# Shaping a minibinder for a DUF4258 protein

The surface in question belongs to a DUF4258 domain-containing protein from Vogesella sp. EB. It spans several β-strands and a neighbouring helix, mixing aromatic and aliphatic side chains with arginines.

The target sequence, possibly one domain of the protein: MIISSPHALANHPLVPHAWQRMQQRGIPPELVEQVLRYGRVIYARGLQFRVIGRKEVDFFASRGINLRAAEGVHVLVQADGSVLTTYRNHNLRAIRPCKRKHAMHH

The starting binder, a helical design of 67 residues: PELSEEQVNRILHAAADAYLAGDKERAIRLLDLLSPREQRVAVRLYREALPETRADFAEVVREVLGQ

This is the structural model for those sequences.
């Protein structure tokens, strides 16, 4: 019996395609665990939108917890607690992030 | 309250991920979370996506959203 099972993944099993996407996107299970444990959560439509952003990295660094590797990792959790999928920010390029003015020239 | 465009986009990507993995039923369930107005946002996001992202979504949009 393996005793090193993390509590976050034990409570949030991944659906089969989420495992495939995690591997394809180079997101190790420990980063998913970090997002589930420390990420900010927005609830909508019975889904949980969990993410570690700069604010979370900075906050937890002051407490001795290094989340830098998980910055920009998103985890989508459904109502039954299972993980539907996980992404890095660049996997979500369908949204146009260039709305920020400092990257634009006239 | 209505979902933001970011939340709609994330659900759309999750549905596309499920569909391309062969889980058509999950893709349908995910898109059914969107209101009719939010489904129109999803179609717009698909049309505005980068060319490589649009190829991934074309079958999802056609099959599930009824084009």
């Amino acid at each position: 019996m393996i005793i090193s099972s993390p509590h976050a993944l034990a409570n949030h099993p991944l659906v089969p395609h989420a495992w495939q996407r995690m591997q394809q996107r180079g997101i190790p299970p420990e980063l998913v665990e970090q997002v589930l444990r420390y990420g900010r959560v927005i609830y909508a439509r019975g889904l949980q939108f969990r993410v570690i952003g700069r604010k979370e990295v900075d906050f937890f660094a002051s407490r001795g917890i290094n989340l830098r590797a998980a910055e920009g990792v998103h985890v989508l959790v459904q109502a039954d607690g299972s993980v539907l999928t996980t992404y890095r920010n660049h996997n979500l390029r369908a949204i146009r992030p260039c709305k920020r003015k400092h990257a634009m020239h006239h | 309250p209505e979902l933001s465009e970011e939340q709609v986009n994330r659900i759309l990507h999750a549905a596309a991920d499920a569909y391309l993995a062969g889980d058509k039923e999950r893709a349908i369930r995910l898109l059914d979370l969107l209101s009719p107005r939010e489904q129109r946002v999803a179609v717009r996001l698909y049309r505005e996506a980068l060319p490589e992202t649009r190829a991934d979504f074309a079958e999802v949009v056609r099959e599930v959203l009824g084009q």

Every structure and binding effect here comes from computation, not experiment. Each step applies one or more swaps to the incumbent, the best design so far. At the outset, the binder has no reliably modelled position on the target.

## Step 1: D17V

D17V is predicted to be harmful. It trades an acid on the binder's first helix for a small hydrophobic side chain. Neither version docks convincingly, so contacts cannot explain the loss.

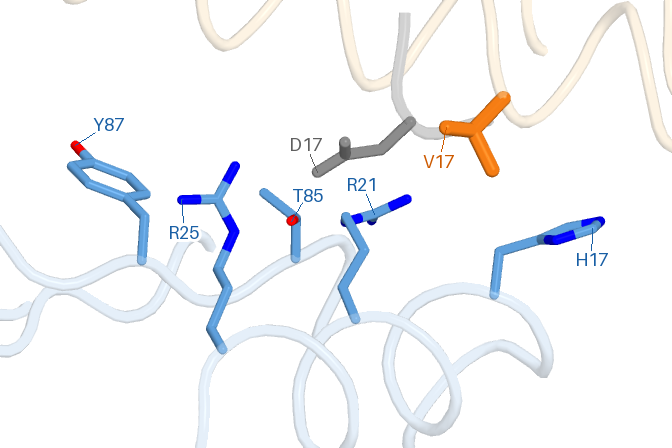
D17V with target H17, R21, R25, T85 and Y87, showing the old side chain in gray, the new in orange and target residues in blue. These views use one predicted model apiece and draw its polar contacts as dashes; some don't hold up in repeat predictions, and the text doesn't count them.

## Step 2: H13M and D17G

Together, H13M and D17G are predicted to be harmful. Both lie in helix 1, which glycine could loosen, but the placement remains too uncertain to interpret. The starting design stays.

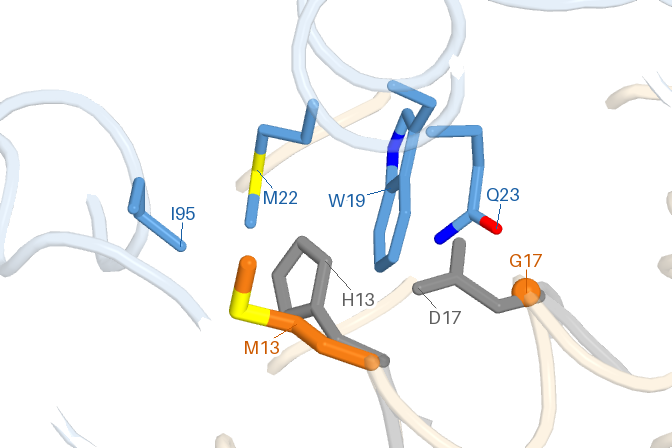
H13M and D17G with target W19, M22, Q23 and I95, the old binder overlaid on the new pose.

## Step 3: R26P

For R26P, the prediction is harmful. Proline lacks a backbone amide hydrogen and may disturb the binder's second helix, though there is still no dependable interface to inspect.

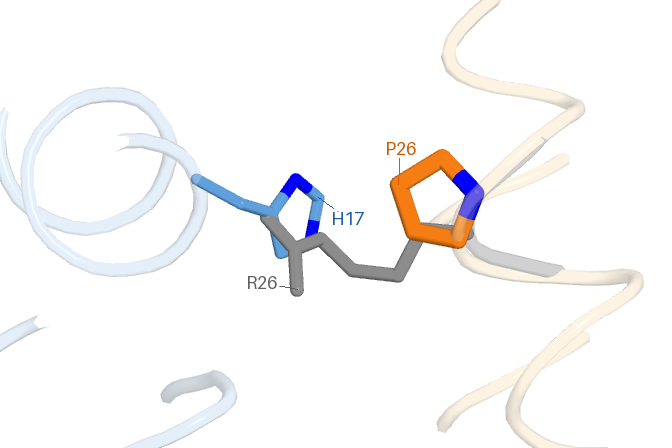
R26P with target H17, the old binder overlaid on the new pose.

## Step 4: D17E, L20F and E38K

Combining D17E, L20F and E38K is also predicted to be harmful. The swaps lengthen an acid and add an aromatic ring in helix 1, and reverse a charge in helix 3. With docking unresolved, none can be singled out.

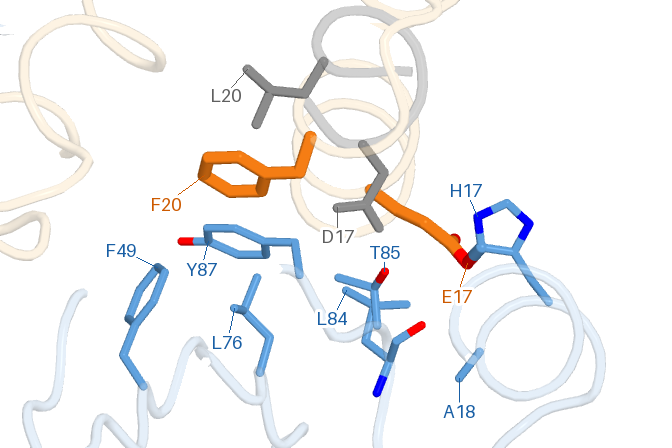
D17E and L20F with target H17, A18, F49, L76, L84, T85 and Y87, the old binder overlaid on the new pose.

## Step 5: A18S and E48Q

A18S with E48Q is predicted to be helpful, and the pair enters the incumbent. The binder now takes a credible pose. Yet neither its S18 in helix 1 nor its Q48 in helix 3 touches the target consistently, so direct contacts do not account for the gain.

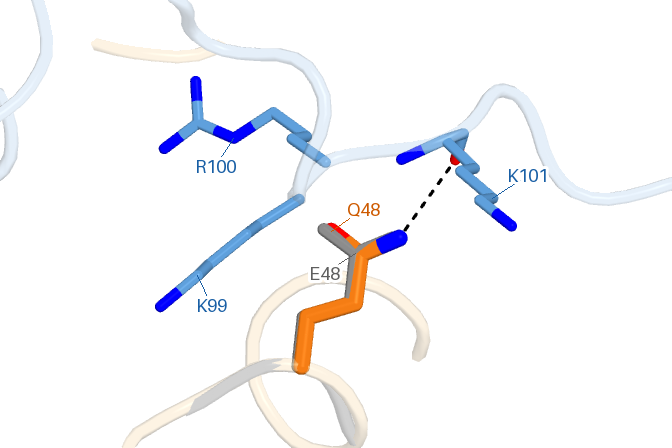
E48Q with target K99, R100 and K101, the old binder overlaid on the new pose.

## Step 6: R10I and H13L

R10I and H13L are predicted to be very helpful, and both carry forward. The binder's R10 lay against target F49, H74 and Y87, hydrogen-bonding to the latter two. Isoleucine gives up those bonds but keeps the packing and extends it to target V75, L76 and T85. This largely hydrophobic patch of strands plausibly prefers a nonpolar partner to a partly buried charge.

Binder position 13 rests on target Y87 before and after. This step alone cannot divide the credit.

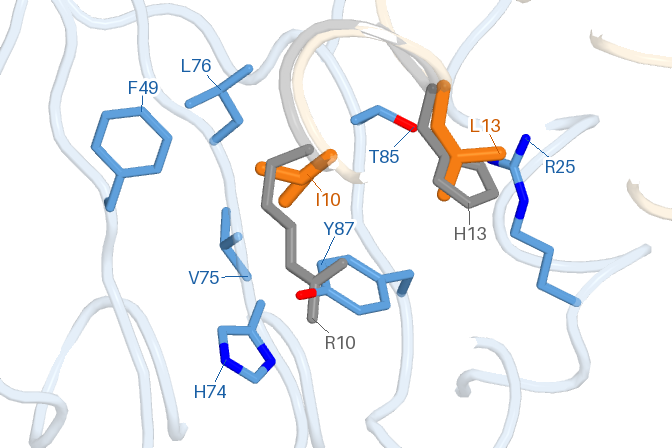
R10I and H13L with target R25, F49, H74, V75, L76, T85 and Y87.

## Step 7: D17Q, L30I and L34E

The trio D17Q, L30I and L34E is predicted to be very harmful, and the pose becomes unreliable again. In the incumbent, binder D17 forms salt bridges with target R21 and R25, hydrogen-bonds to T85 and packs against H17 and R21. Binder L30 leans on target L84, while loop residue L34 only grazes target R45.

Glutamine cannot form salt bridges, making D17Q a natural suspect, though either companion could contribute.

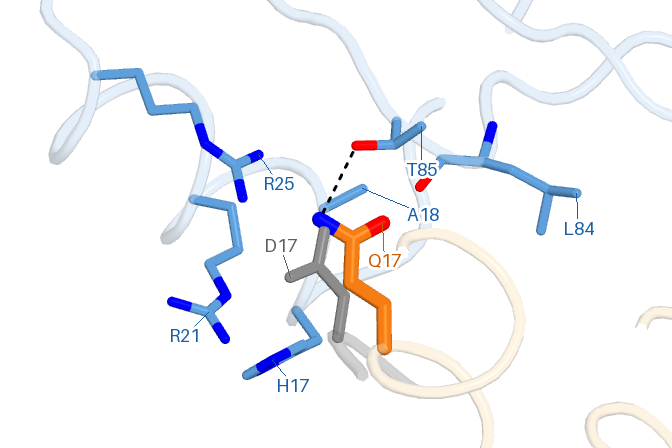
D17Q with target H17, A18, R21, R25, L84 and T85.

## Step 8: L13P and R44H

L13P plus R44H comes out as very harmful in the prediction. Binder P13 still meets target Y87, and the swap in helix 3 loses only a faint touch on target I95. Such small contact changes explain little. A likelier cause is proline straining the middle of helix 1.

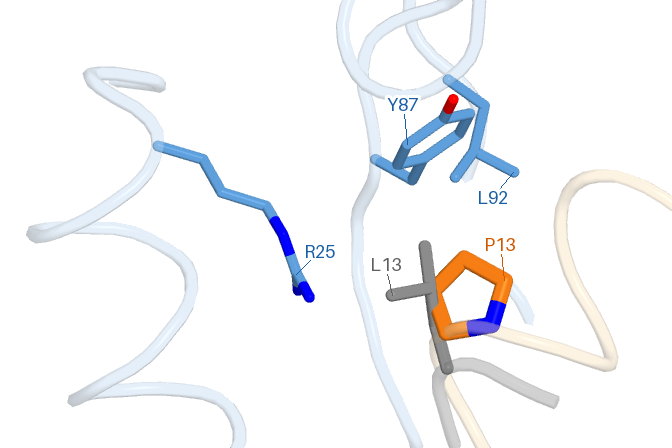
L13P with target R25, Y87 and L92.

## Step 9: I10L and Q48E

I10L and Q48E are predicted to be harmless, with no gain to displace the incumbent. Leucine covers the same target patch as isoleucine except for V75, and binder position 48 gives up its packing on target I95. The patch seems to tolerate more than one aliphatic shape.

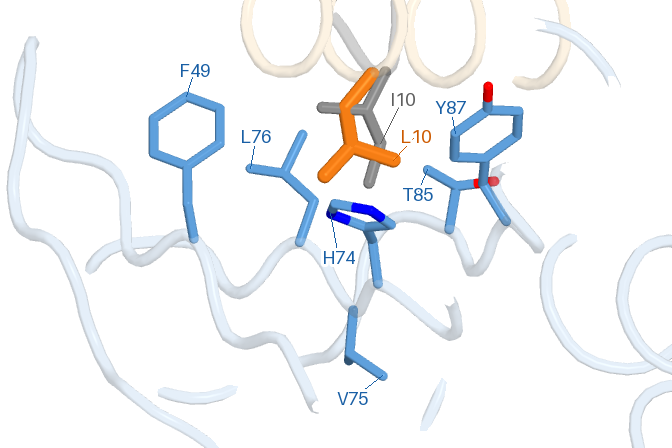
I10L with target F49, H74, V75, L76, T85 and Y87.

## Step 10: L3Y and N9L

Pairing L3Y with N9L is predicted to be harmful. Near the binder's N-terminus, L3 packed on target R45. Tyrosine also reaches target F49 and A44, hydrogen-bonding to the A44 backbone. Binder L9 keeps the asparagine's contact with target L92 and adds I95.

Meanwhile, binder L33 loses its packing on target R45, perhaps displaced by the ring. Broader contact at the swapped positions does not guarantee a better design.

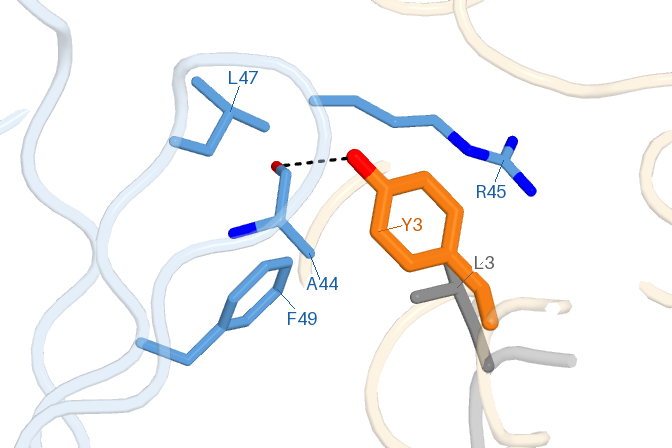
L3Y with target A44, R45, L47 and F49.

## Step 11: L20F and E38F

L20F and E38F are predicted to be strongly harmful. Binder position 20 merely brushes target R21 with either side chain. At binder position 38, phenylalanine removes a salt bridge to target R45 and finds no lasting replacement. The pose shifts, bringing binder L13 against target L92. The missing charge pair is a plausible cause.

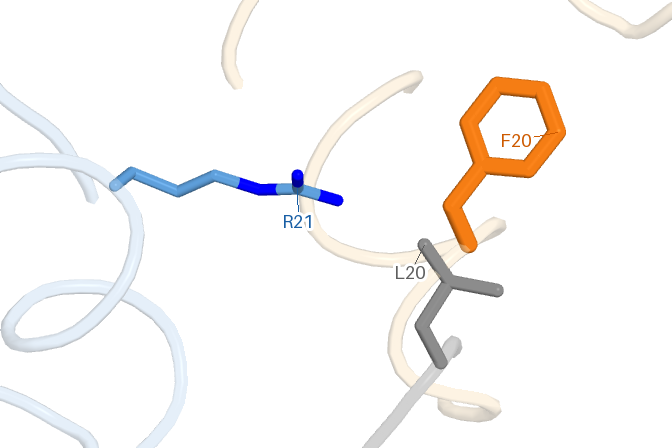
L20F with target R21.

## Step 12: L30I, L33S and R44K

The prediction for L30I, L33S and R44K is very harmful. Binder I30 still packs on target L84, and K44 loses just a marginal contact with target I95. Binder S33 keeps the backbone hydrogen bond to target R45 but lacks leucine's packing on R45 and L47.

The binder moves, and although new contacts appear, its I10 leaves target H74, V75 and L76. The leucines of helix 2 may help hold helix 1 in place.

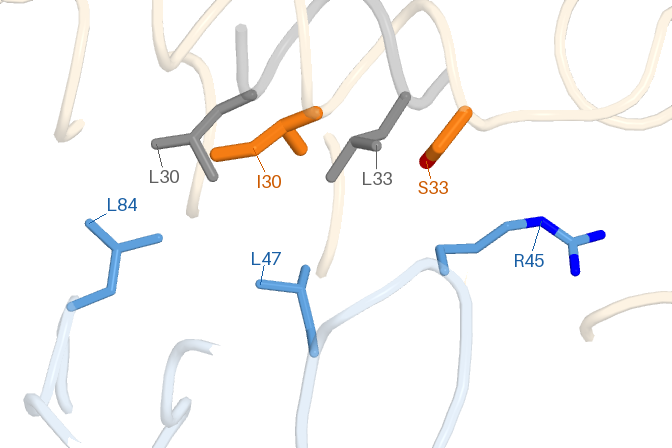
L33S and L30I with target R45, L47 and L84.

## Step 13: L13H

On its own, L13H is predicted to be helpful and joins the incumbent. Restoring the binder's original histidine preserves the packing on target Y87 and adds a hydrogen bond to target R25. A polar ring seems well suited to this spot between an aromatic and a charge. In hindsight, R10I probably drove the gain in step 6.

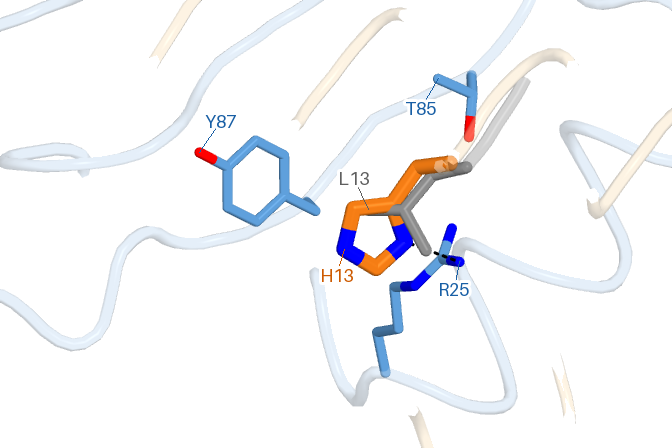
L13H with target R25, T85 and Y87.

## Step 14: S35E and E38Y

S35E alongside E38Y is predicted to be very harmful. Binder loop position 35 stays at the fringe of target R45, so the new acid does not replace the salt bridge lost at position 38. The pose slides: binder I10 leaves target V75 and T85 for L92, and binder N9 loses its hydrogen bond to target Y87. As in step 11, removing this acid coincides with a displaced binder.

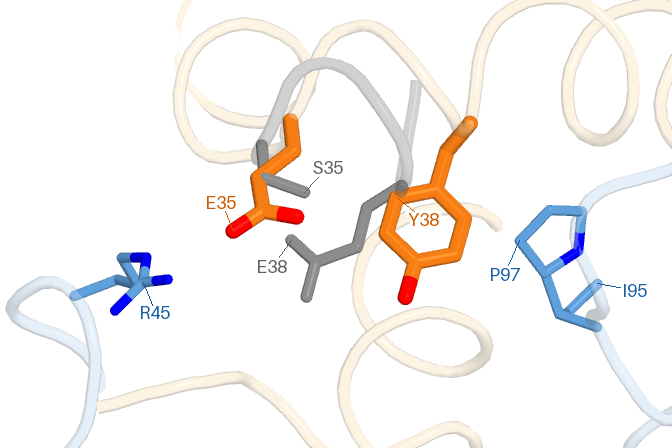
E38Y and S35E with target R45, I95 and P97, the old binder overlaid on the new pose.

## Step 15: L3I, I10M and E38D

L3I, I10M and E38D are collectively predicted to be harmless but no improvement, so the incumbent stands. Binder I3 still packs on target R45, and D38 retains the salt bridge to it. Flexible M10 gains target V51 while giving up T85, and binder E6 now packs on target H74. Each swap preserves its position's chemistry, which may be why the set is tolerated.

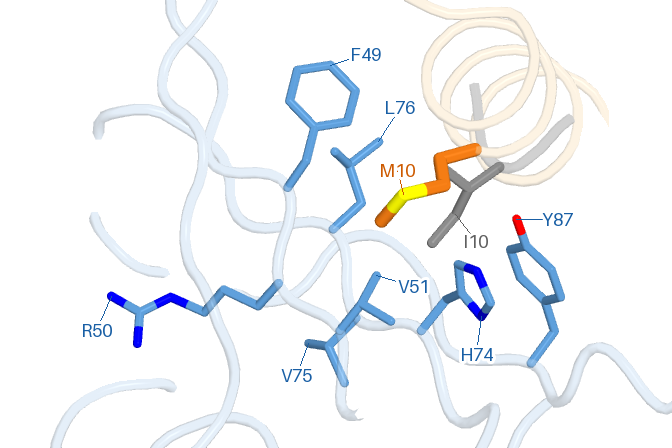
I10M with target F49, R50, V51, H74, V75, L76 and Y87.

## Step 16: L50D

L50D is predicted to be harmless, making no real difference, and is not kept. This binder loop position has no persistent target contact as either leucine or aspartate.

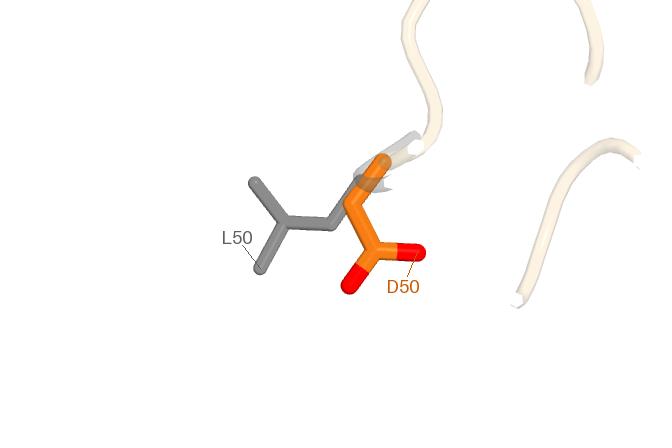
L50D, with no target residue near enough to draw.

## Step 17: R26M and L33Q

R26M with L33Q is predicted to be harmful. Binder position 26 packs on target L84 either way. Like serine earlier, binder Q33 retains the backbone bond to target R45 but loses the packing on R45 and L47. Binder L30 picks up target L47, apparently without making up the difference.

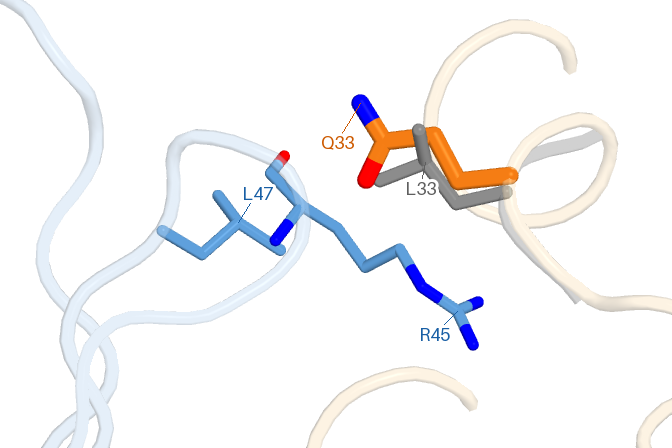
L33Q with target R45 and L47.

## Step 18: I10M, L50D and T53D

I10M, L50D and T53D are predicted to be helpful together, and all are kept. Binder M10 again exchanges target T85 for V51. Binder E6 packs on target H74 and gains a salt bridge to R40. Neither D50 nor D53, in the binder's helix 4, holds a steady target contact.

The first two swaps appeared in neutral steps, hinting at T53D or the combination. Extra negative charge might complement this arginine-rich surface, but T53D is never tested alone.

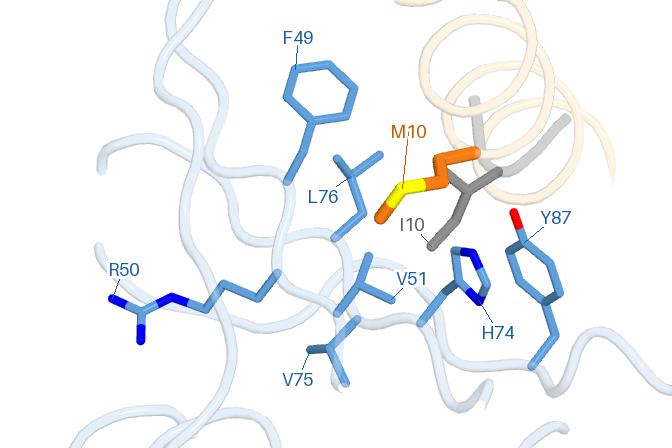
I10M with target F49, R50, V51, H74, V75, L76 and Y87.

## Step 19: Q7E and D17Y

Q7E and D17Y are predicted to be severely harmful. Binder position 7 keeps its packing on target F49. Binder Y17 spreads across target V15, H17, A18, R21 and T85, but forfeits the salt bridges to R21 and R25 and the hydrogen bond to T85.

The pose shifts. Binder D53 now pairs with target R25, but binder E6 loses target R40 and binder M10 loses target Y87. Added bulk appears a poor substitute for a well-placed charge.

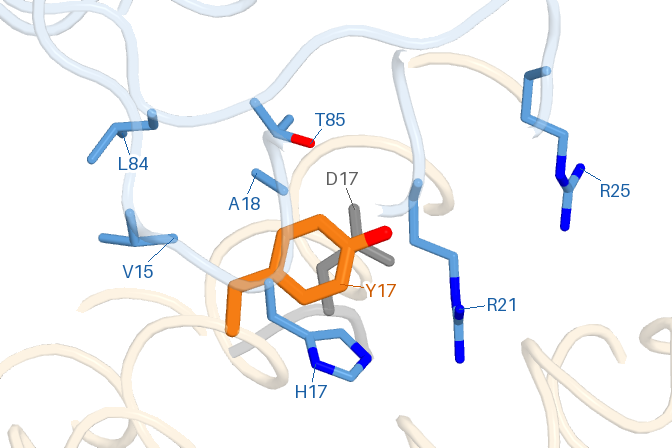
D17Y with target V15, H17, A18, R21, R25, L84 and T85.

## The resulting design

The best design is the one from step 18: PELSEEQVNMILHAAADSYLAGDKERAIRLLDLLSPREQRVAVRLYRQADPEDRADFAEVVREVLGQ

It differs from the start by R10M, A18S, E48Q, L50D and T53D. It is predicted to be far better, with a confidently modelled interface.

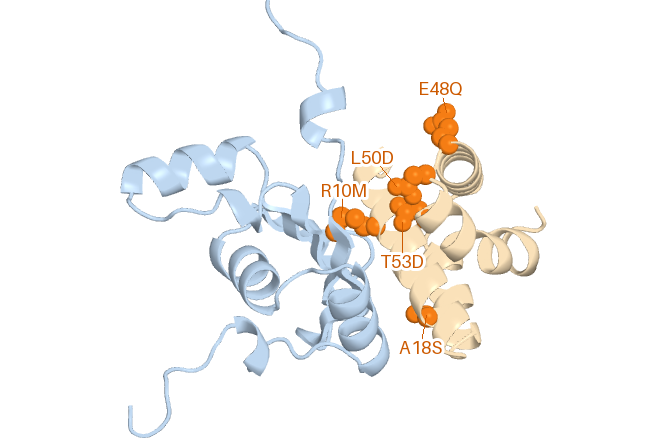
The final complex, with the target pale blue, the binder pale orange and side chains that differ from the start as orange spheres.

## What this target wants

The predictions favor a hydrophobic centre bordered by acids. Binder position 10 needs an aliphatic side chain, whether methionine, isoleucine or leucine, against target F49, H74, L76 and Y87. Binder I11, L30 and L33 extend the packing over target F49, L47 and L84. At binder position 13, histidine is preferred to leucine beside target Y87, although its bond to R25 is absent from the final model.

Around that centre, binder D17 and D56 pair with target R21 and R25, and binder E6 with target R40. Binder position 38 offers glutamate or aspartate to target R45.

The predictions argue against replacing D17, removing the acid at 38, making position 33 polar or putting proline in the contacting helices. Most of that evidence comes from combined swaps, so individual blame remains an inference. They also give no encouragement to adding large aromatics at the rim, even where these touch more of the target.